Reading an antibody interface with citrate lyase acyl carrier protein

The target is the citrate lyase acyl carrier protein from Spirochaetota: MEFIKSEAGSLESSDCLVSVEPSENFILEIVSTVDKQFHELIINDIKSTIEKFKNQHGISELPLKVKIEDRGALSFALKARVMTALSRSIKR

The starting design is an antibody Fv: VH: EVQLQQSGPELEKPGASVKISCMASGYTFTDYDMNWVKQSNGKSLEWIGNIDPEDGDTRYNQKFKDKATLTVDKSSSTAYMQLKSLTSEDSAVYYCARDASRHDIFSALAYWGQGTSVTVSS VL: DIVMTQSPATLSVTPGDRVSLSCRASQSLFNALHWYQQKSHESPRLLIKYNIPTGIPSRFSGSGSGSDFTLSINSVEPEDVGVYYCQNYENGQMTFGSGTKLEIK

All structures and binding effects here are computed, and none has been measured. Heavy and light chain residues carry the prefixes H: and L:, target residues carry none, and numbering is sequential along each chain.

At the start, CDR-H3 lies along a target strand, where H:H103 and H:I105 form backbone hydrogen bonds with S32 and I30. H:I105 and H:F106 cover a largely nonpolar patch spanning that strand (L28, I30) and a helix (H39, I43). L:F30, L:N31 and L:Y50 lie around F26 to E29, while H:D33 and L:E90 form salt bridges with K36 and K47 on the helix. Each step is compared with the parent sequence, the best design up to that point.

1. If I introduce H:D104E in CDR-H3, does predicted binding go down? Result: No, it goes up, and H:E104 is carried forward. Both aspartate and glutamate sit close to the like charge of E29. The longer side chain may have more freedom to position its carboxylate, and H:R59 gains a hydrogen bond to the K36 backbone, but the contacts offer no clear explanation.

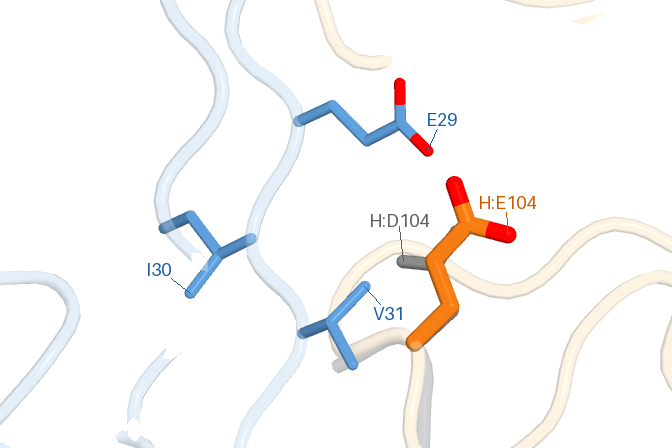
H:D104E beside E29, I30 and V31, with the old side chain gray, the new one orange and target residues blue. The close-ups each come from a single predicted structure, whose polar contacts are dashed; the text follows the consensus of the predictions, so the two can differ.

2. How should the variant with H:H103Y and H:E104N rank against the parent sequence in predicted binding? Result: Below it, so neither is kept. Tyrosine preserves the backbone bond to S32 and reaches T33. Asparagine removes the like-charge pairing but only grazes E29, I30 and V31. This step cannot separate their effects.

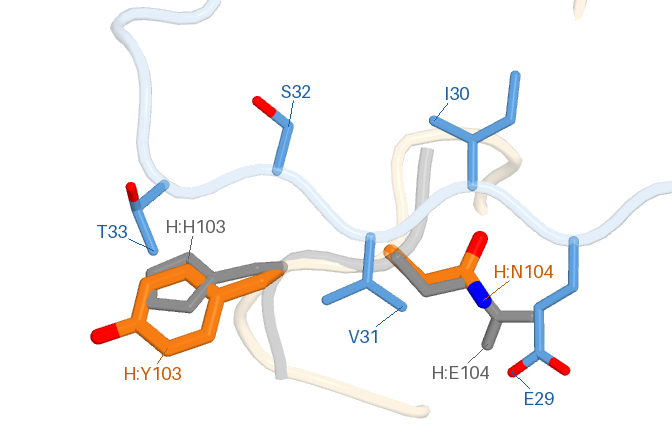
H:H103Y and H:E104N with the target stretch from E29 to T33.

3. Imagine a binder that differs from the parent sequence only by H:H103Y. How would its modelled affinity compare? Result: It is lower, and histidine stays. The backbone bond to S32 survives, and the larger ring rests against S32 and T33. Extra contact brings no benefit here, perhaps because this polar end of the strand suits the smaller histidine.

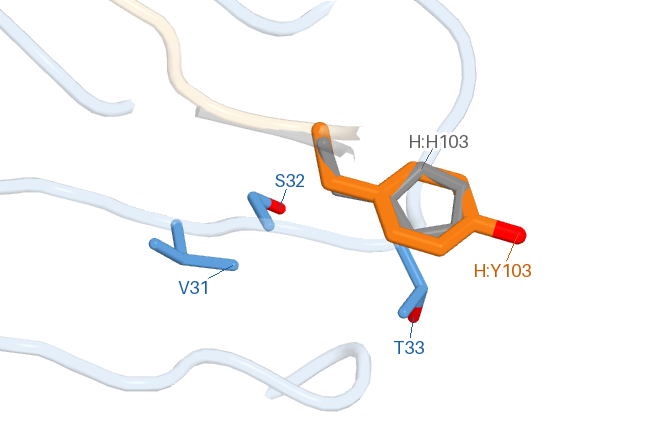
H:H103Y next to V31, S32 and T33.

4. If I introduce H:D33H in CDR-H1 and H:I105V in CDR-H3, does computed binding go down? Result: Yes, it drops, and both are discarded. Histidine touches K36 but gives up the salt bridge. Valine keeps the backbone bond to I30 and still meets I30, H39 and I43, with one carbon fewer. Lost charge pairing or looser filling of the patch could be responsible.

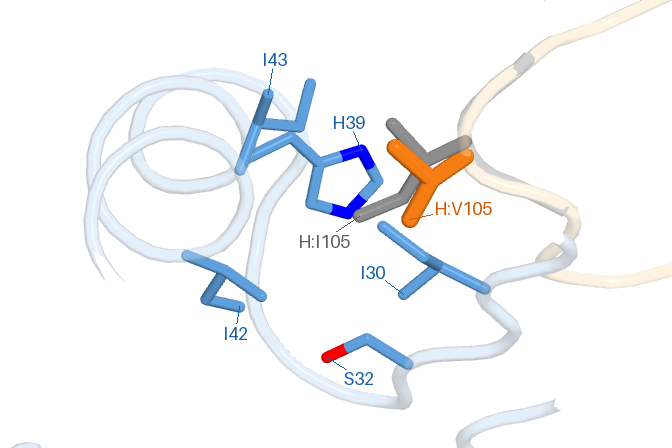
H:I105V among I30, S32, H39, I42 and I43.

5. Where should H:D33L with L:I52Y rank in predicted binding? Result: Below the parent sequence, which stands. Leucine loses hold of K36, which pairs with H:D57 instead. In CDR-L2, tyrosine keeps the isoleucine's contact with I27 and adds K65. The H:R59 bond to K36 and a contact between L:F30 and E51 also disappear. Both variants lacking H:D33 fare worse, suggesting its charge matters, though neither isolates it.

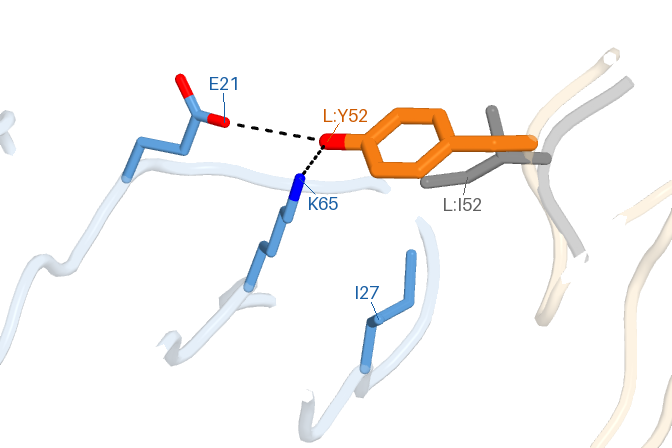
L:I52Y near E21, I27 and K65.

6. Imagine the parent sequence with H:S101G and L:N31L. How would its expected affinity compare? Result: It is higher, and both are carried forward. Neither serine nor glycine at H:101 in CDR-H3 holds the target. In CDR-L1, leucine gives up the asparagine's hydrogen bond to the F26 backbone and its contacts with F26 and I27. At E40, a backbone hydrogen bond from L:G92 replaces a contact from L:N91. The gain may come from a shift in how the light chain sits.

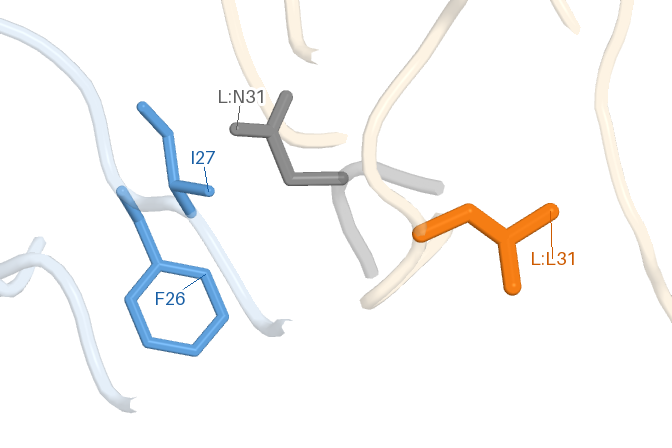
L:N31L beside F26 and I27.

7. If I now introduce the reversal L:L31N alone, does predicted binding go down? Result: Yes, it drops sharply, so leucine stays. Where leucine made no lasting contact, asparagine bonds to the backbones of F26 and L28 and touches I27. However, the L:G92 bond to E40 gives way to the L:N91 contact again. In this background leucine is favored, possibly through its indirect effect at E40.

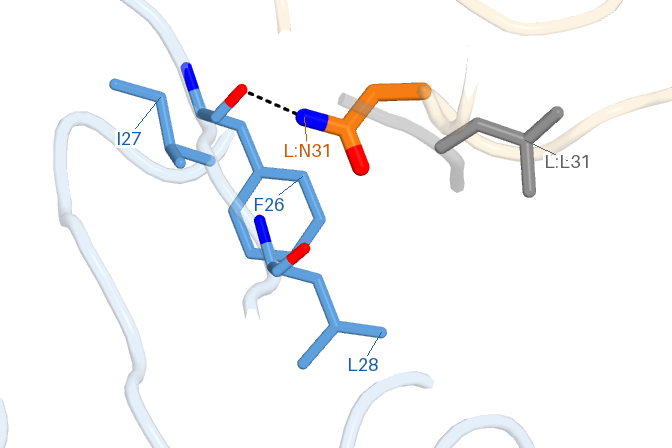
L:L31N with F26, I27 and L28.

8. How should the variant with H:T58Q, L:F30Q and L:G92W rank in modelled binding? Result: Far below the parent sequence, and none is kept. H:58 in CDR-H2 loses a marginal contact with K36. At L:30, a ring lying against L28, K47 and I50 becomes a polar side chain touching only I43. Tryptophan in CDR-L3 reaches K36 and Q37 but forfeits the glycine's bond to E40. Either light chain substitution could plausibly be costly.

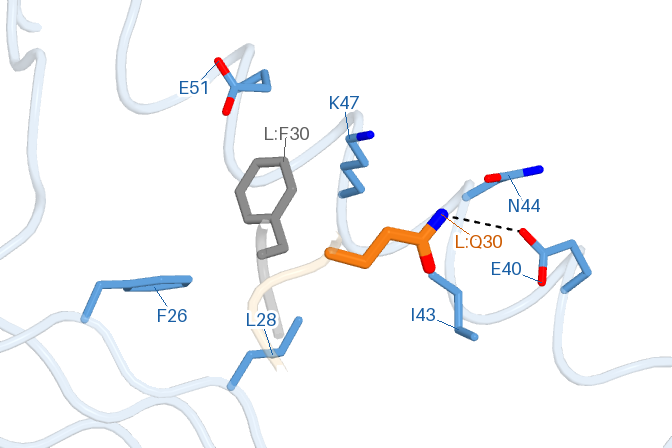
L:F30Q with nearby target residues, including L28, I43 and K47.

9. Imagine a version carrying H:D52E, H:D57Y and L:Y50R. How would its predicted affinity compare? Result: It is much lower, so the parent sequence remains. In CDR-H2, H:E52 turns a faint contact with K36 into a salt bridge. H:Y57 still touches K36 and ends a like-charge pairing with D35, but loses the bond to the K36 backbone. L:R50 stays against E29 and bonds to the L28 backbone, while leaving I27. The lost backbone bond or aromatic cover may outweigh the improved charge matching.

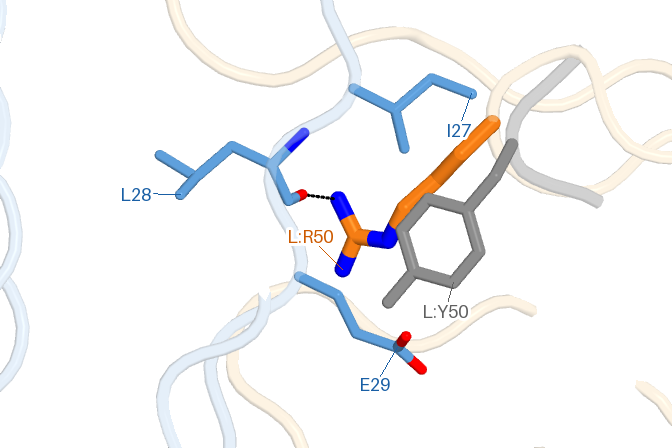
L:Y50R alongside I27, L28 and E29.

10. If I introduce H:I105H, L:F30Y and L:Y89M, does computed binding go down? Result: Yes, steeply, and all are dropped. Histidine retains the isoleucine's contacts and adds a hydrogen bond to H39. L:Y30 keeps the phenylalanine's partners, reaches F26 and bonds to E51. In CDR-L3, methionine loses the tyrosine's hydrogen bond to E40 and its contact with I43. That loss, or burying a polar ring in the nonpolar patch, may explain the fall.

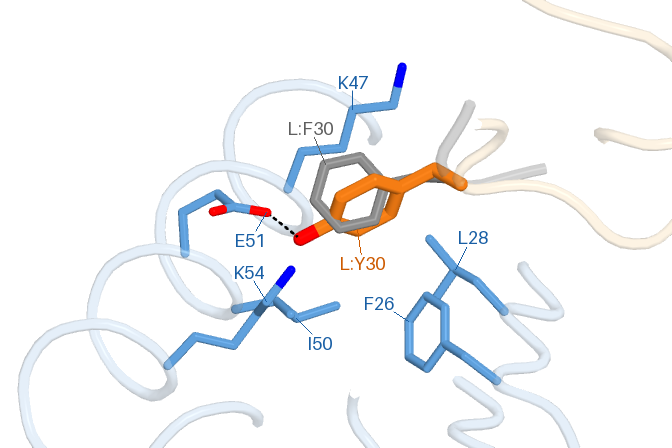
L:F30Y among F26, L28, K47, I50, E51 and K54.

11. Where should the variant with H:L109M, H:A110D and L:L31N rank in predicted binding? Result: Above the parent sequence, and all three are carried forward. Neither CDR-H3 position holds the target before or after. L:N31 again touches F26 and bonds to its backbone, this time with the L:G92 bond to E40 intact. Since L:L31N alone fared badly, the heavy chain pair probably changes its setting, perhaps by reshaping the base of CDR-H3.

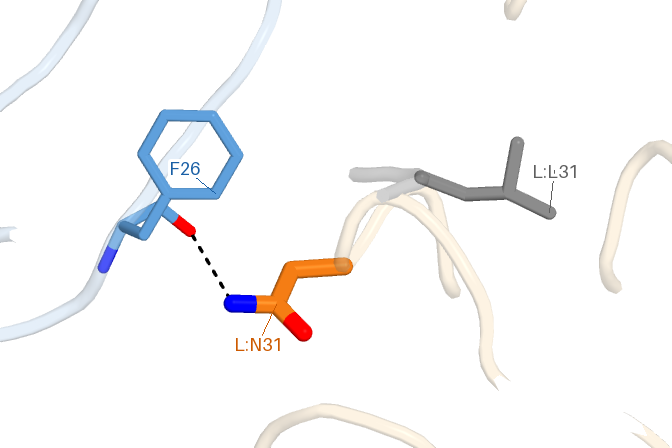
L:L31N next to F26.

12. Imagine adding only H:E104V and L:N91H. How would modelled affinity compare? Result: It is far lower, and neither is kept. Glutamate rests against E29, whereas valine merely brushes I30 and V31. L:91 in CDR-L3 hardly meets E40 as either residue. L:Y89 loses E40 and I43, while L:N31 gains L28 and L:E90 pairs with K47. The binder seems to settle differently, at the expense of its hold on E40.

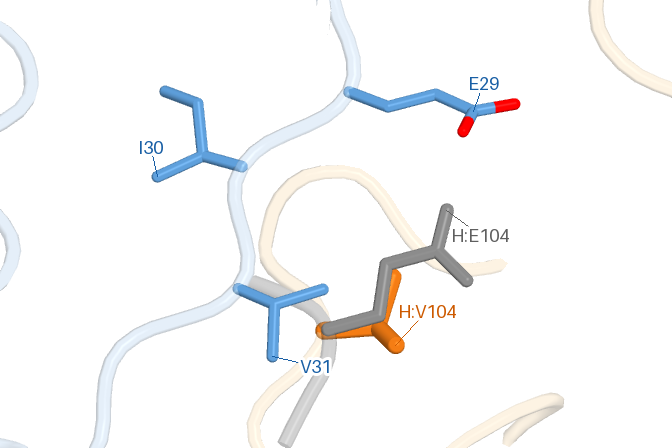
H:E104V beside E29, I30 and V31.

13. If I introduce H:E104Q and L:Y89V, does predicted binding go down? Result: Yes, by a large margin, so the parent sequence stands. Glutamine resembles glutamate without the charge, yet only skims the strand. Valine loses the tyrosine's contacts with E40 and I43, and the L:G92 bond to E40 goes too. Gains between L:S65 and E61 and between L:E90 and K47 apparently cannot compensate.

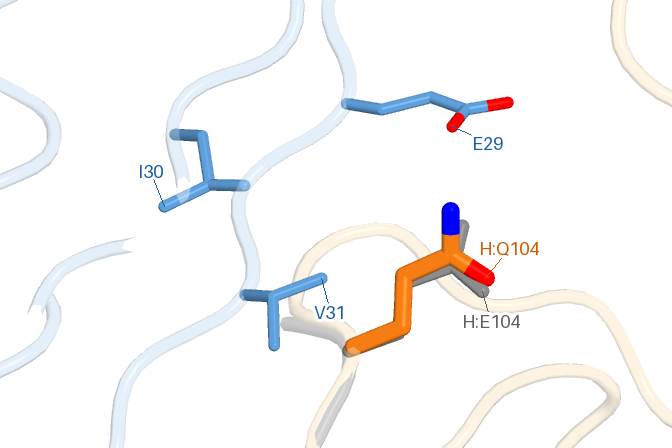
H:E104Q with E29, I30 and V31.

14. How should H:E104N alone rank against the parent sequence in expected binding? Result: Far below it, and glutamate stays. Asparagine leaves E29 for V31, and H:D57 loses its hold on K36, although L:E90 pairs with K47. Removing an apparent repulsion therefore hurts. As aspartate also trails glutamate and glutamine loses the close contact, length and charge together may help position the loop.

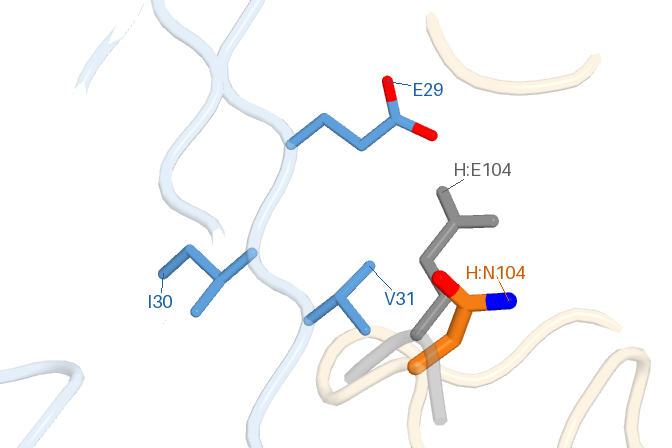
H:E104N near E29, I30 and V31.

15. Imagine a binder differing only by L:Y89D. How would its predicted affinity compare? Result: It is lower, so tyrosine stays. Aspartate keeps neither the bond to E40 nor the contact with I43, and L:G92 also lets go of E40. New bonds form to L28 and K47. A short acid seems a poor substitute for a ring that can cover I43 while donating a hydrogen bond to glutamate.

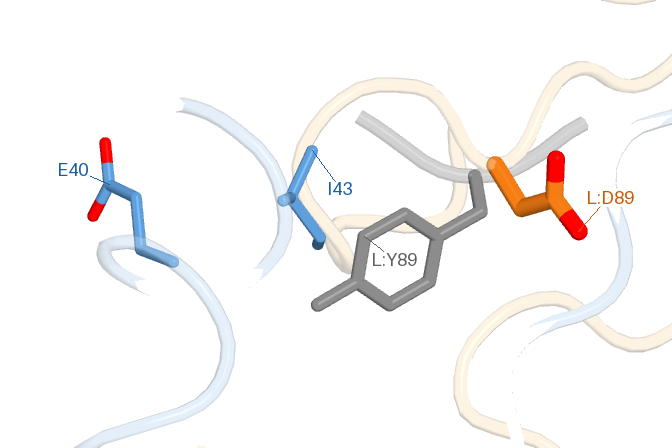
L:Y89D with E40 and I43.

The best design overall comes from step 11: VH: EVQLQQSGPELEKPGASVKISCMASGYTFTDYDMNWVKQSNGKSLEWIGNIDPEDGDTRYNQKFKDKATLTVDKSSSTAYMQLKSLTSEDSAVYYCARDAGRHEIFSAMDYWGQGTSVTVSS VL: DIVMTQSPATLSVTPGDRVSLSCRASQSLFNALHWYQQKSHESPRLLIKYNIPTGIPSRFSGSGSGSDFTLSINSVEPEDVGVYYCQNYENGQMTFGSGTKLEIK

It differs from the start by H:S101G, H:D104E, H:L109M and H:A110D, with L:31 back to asparagine. Its predicted binding is far better than the starting design's, and its interface is modelled with confidence.

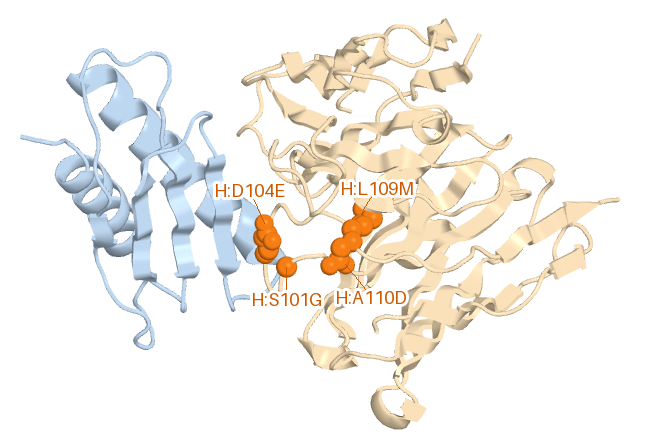
The final complex, with the target pale blue, the binder pale orange and side chains that differ from the start as orange spheres.

The predictions favor a binder that pairs its backbone with the strand at I30 and S32 and covers L28, I30 and I43 with nonpolar side chains. H:I105, H:F106 and L:F30 supply that cover, though H:F106 is never varied and the others change only in combinations. On the helix, the favored designs offer K36 an acid at H:33 and backbone hydrogen bonds from H:D57 and H:R59, and hold E40 through L:Y89 and L:G92.

Single substitutions support histidine over tyrosine at H:103, glutamate over aspartate or asparagine at H:104, and tyrosine over aspartate at L:89. The preference at L:31 depends on the background, with asparagine favored in combination with H:M109 and H:D110. The predictions argue against neutralizing H:104 simply because E29 is near, and against trading the hold on E40 for additional bonds elsewhere.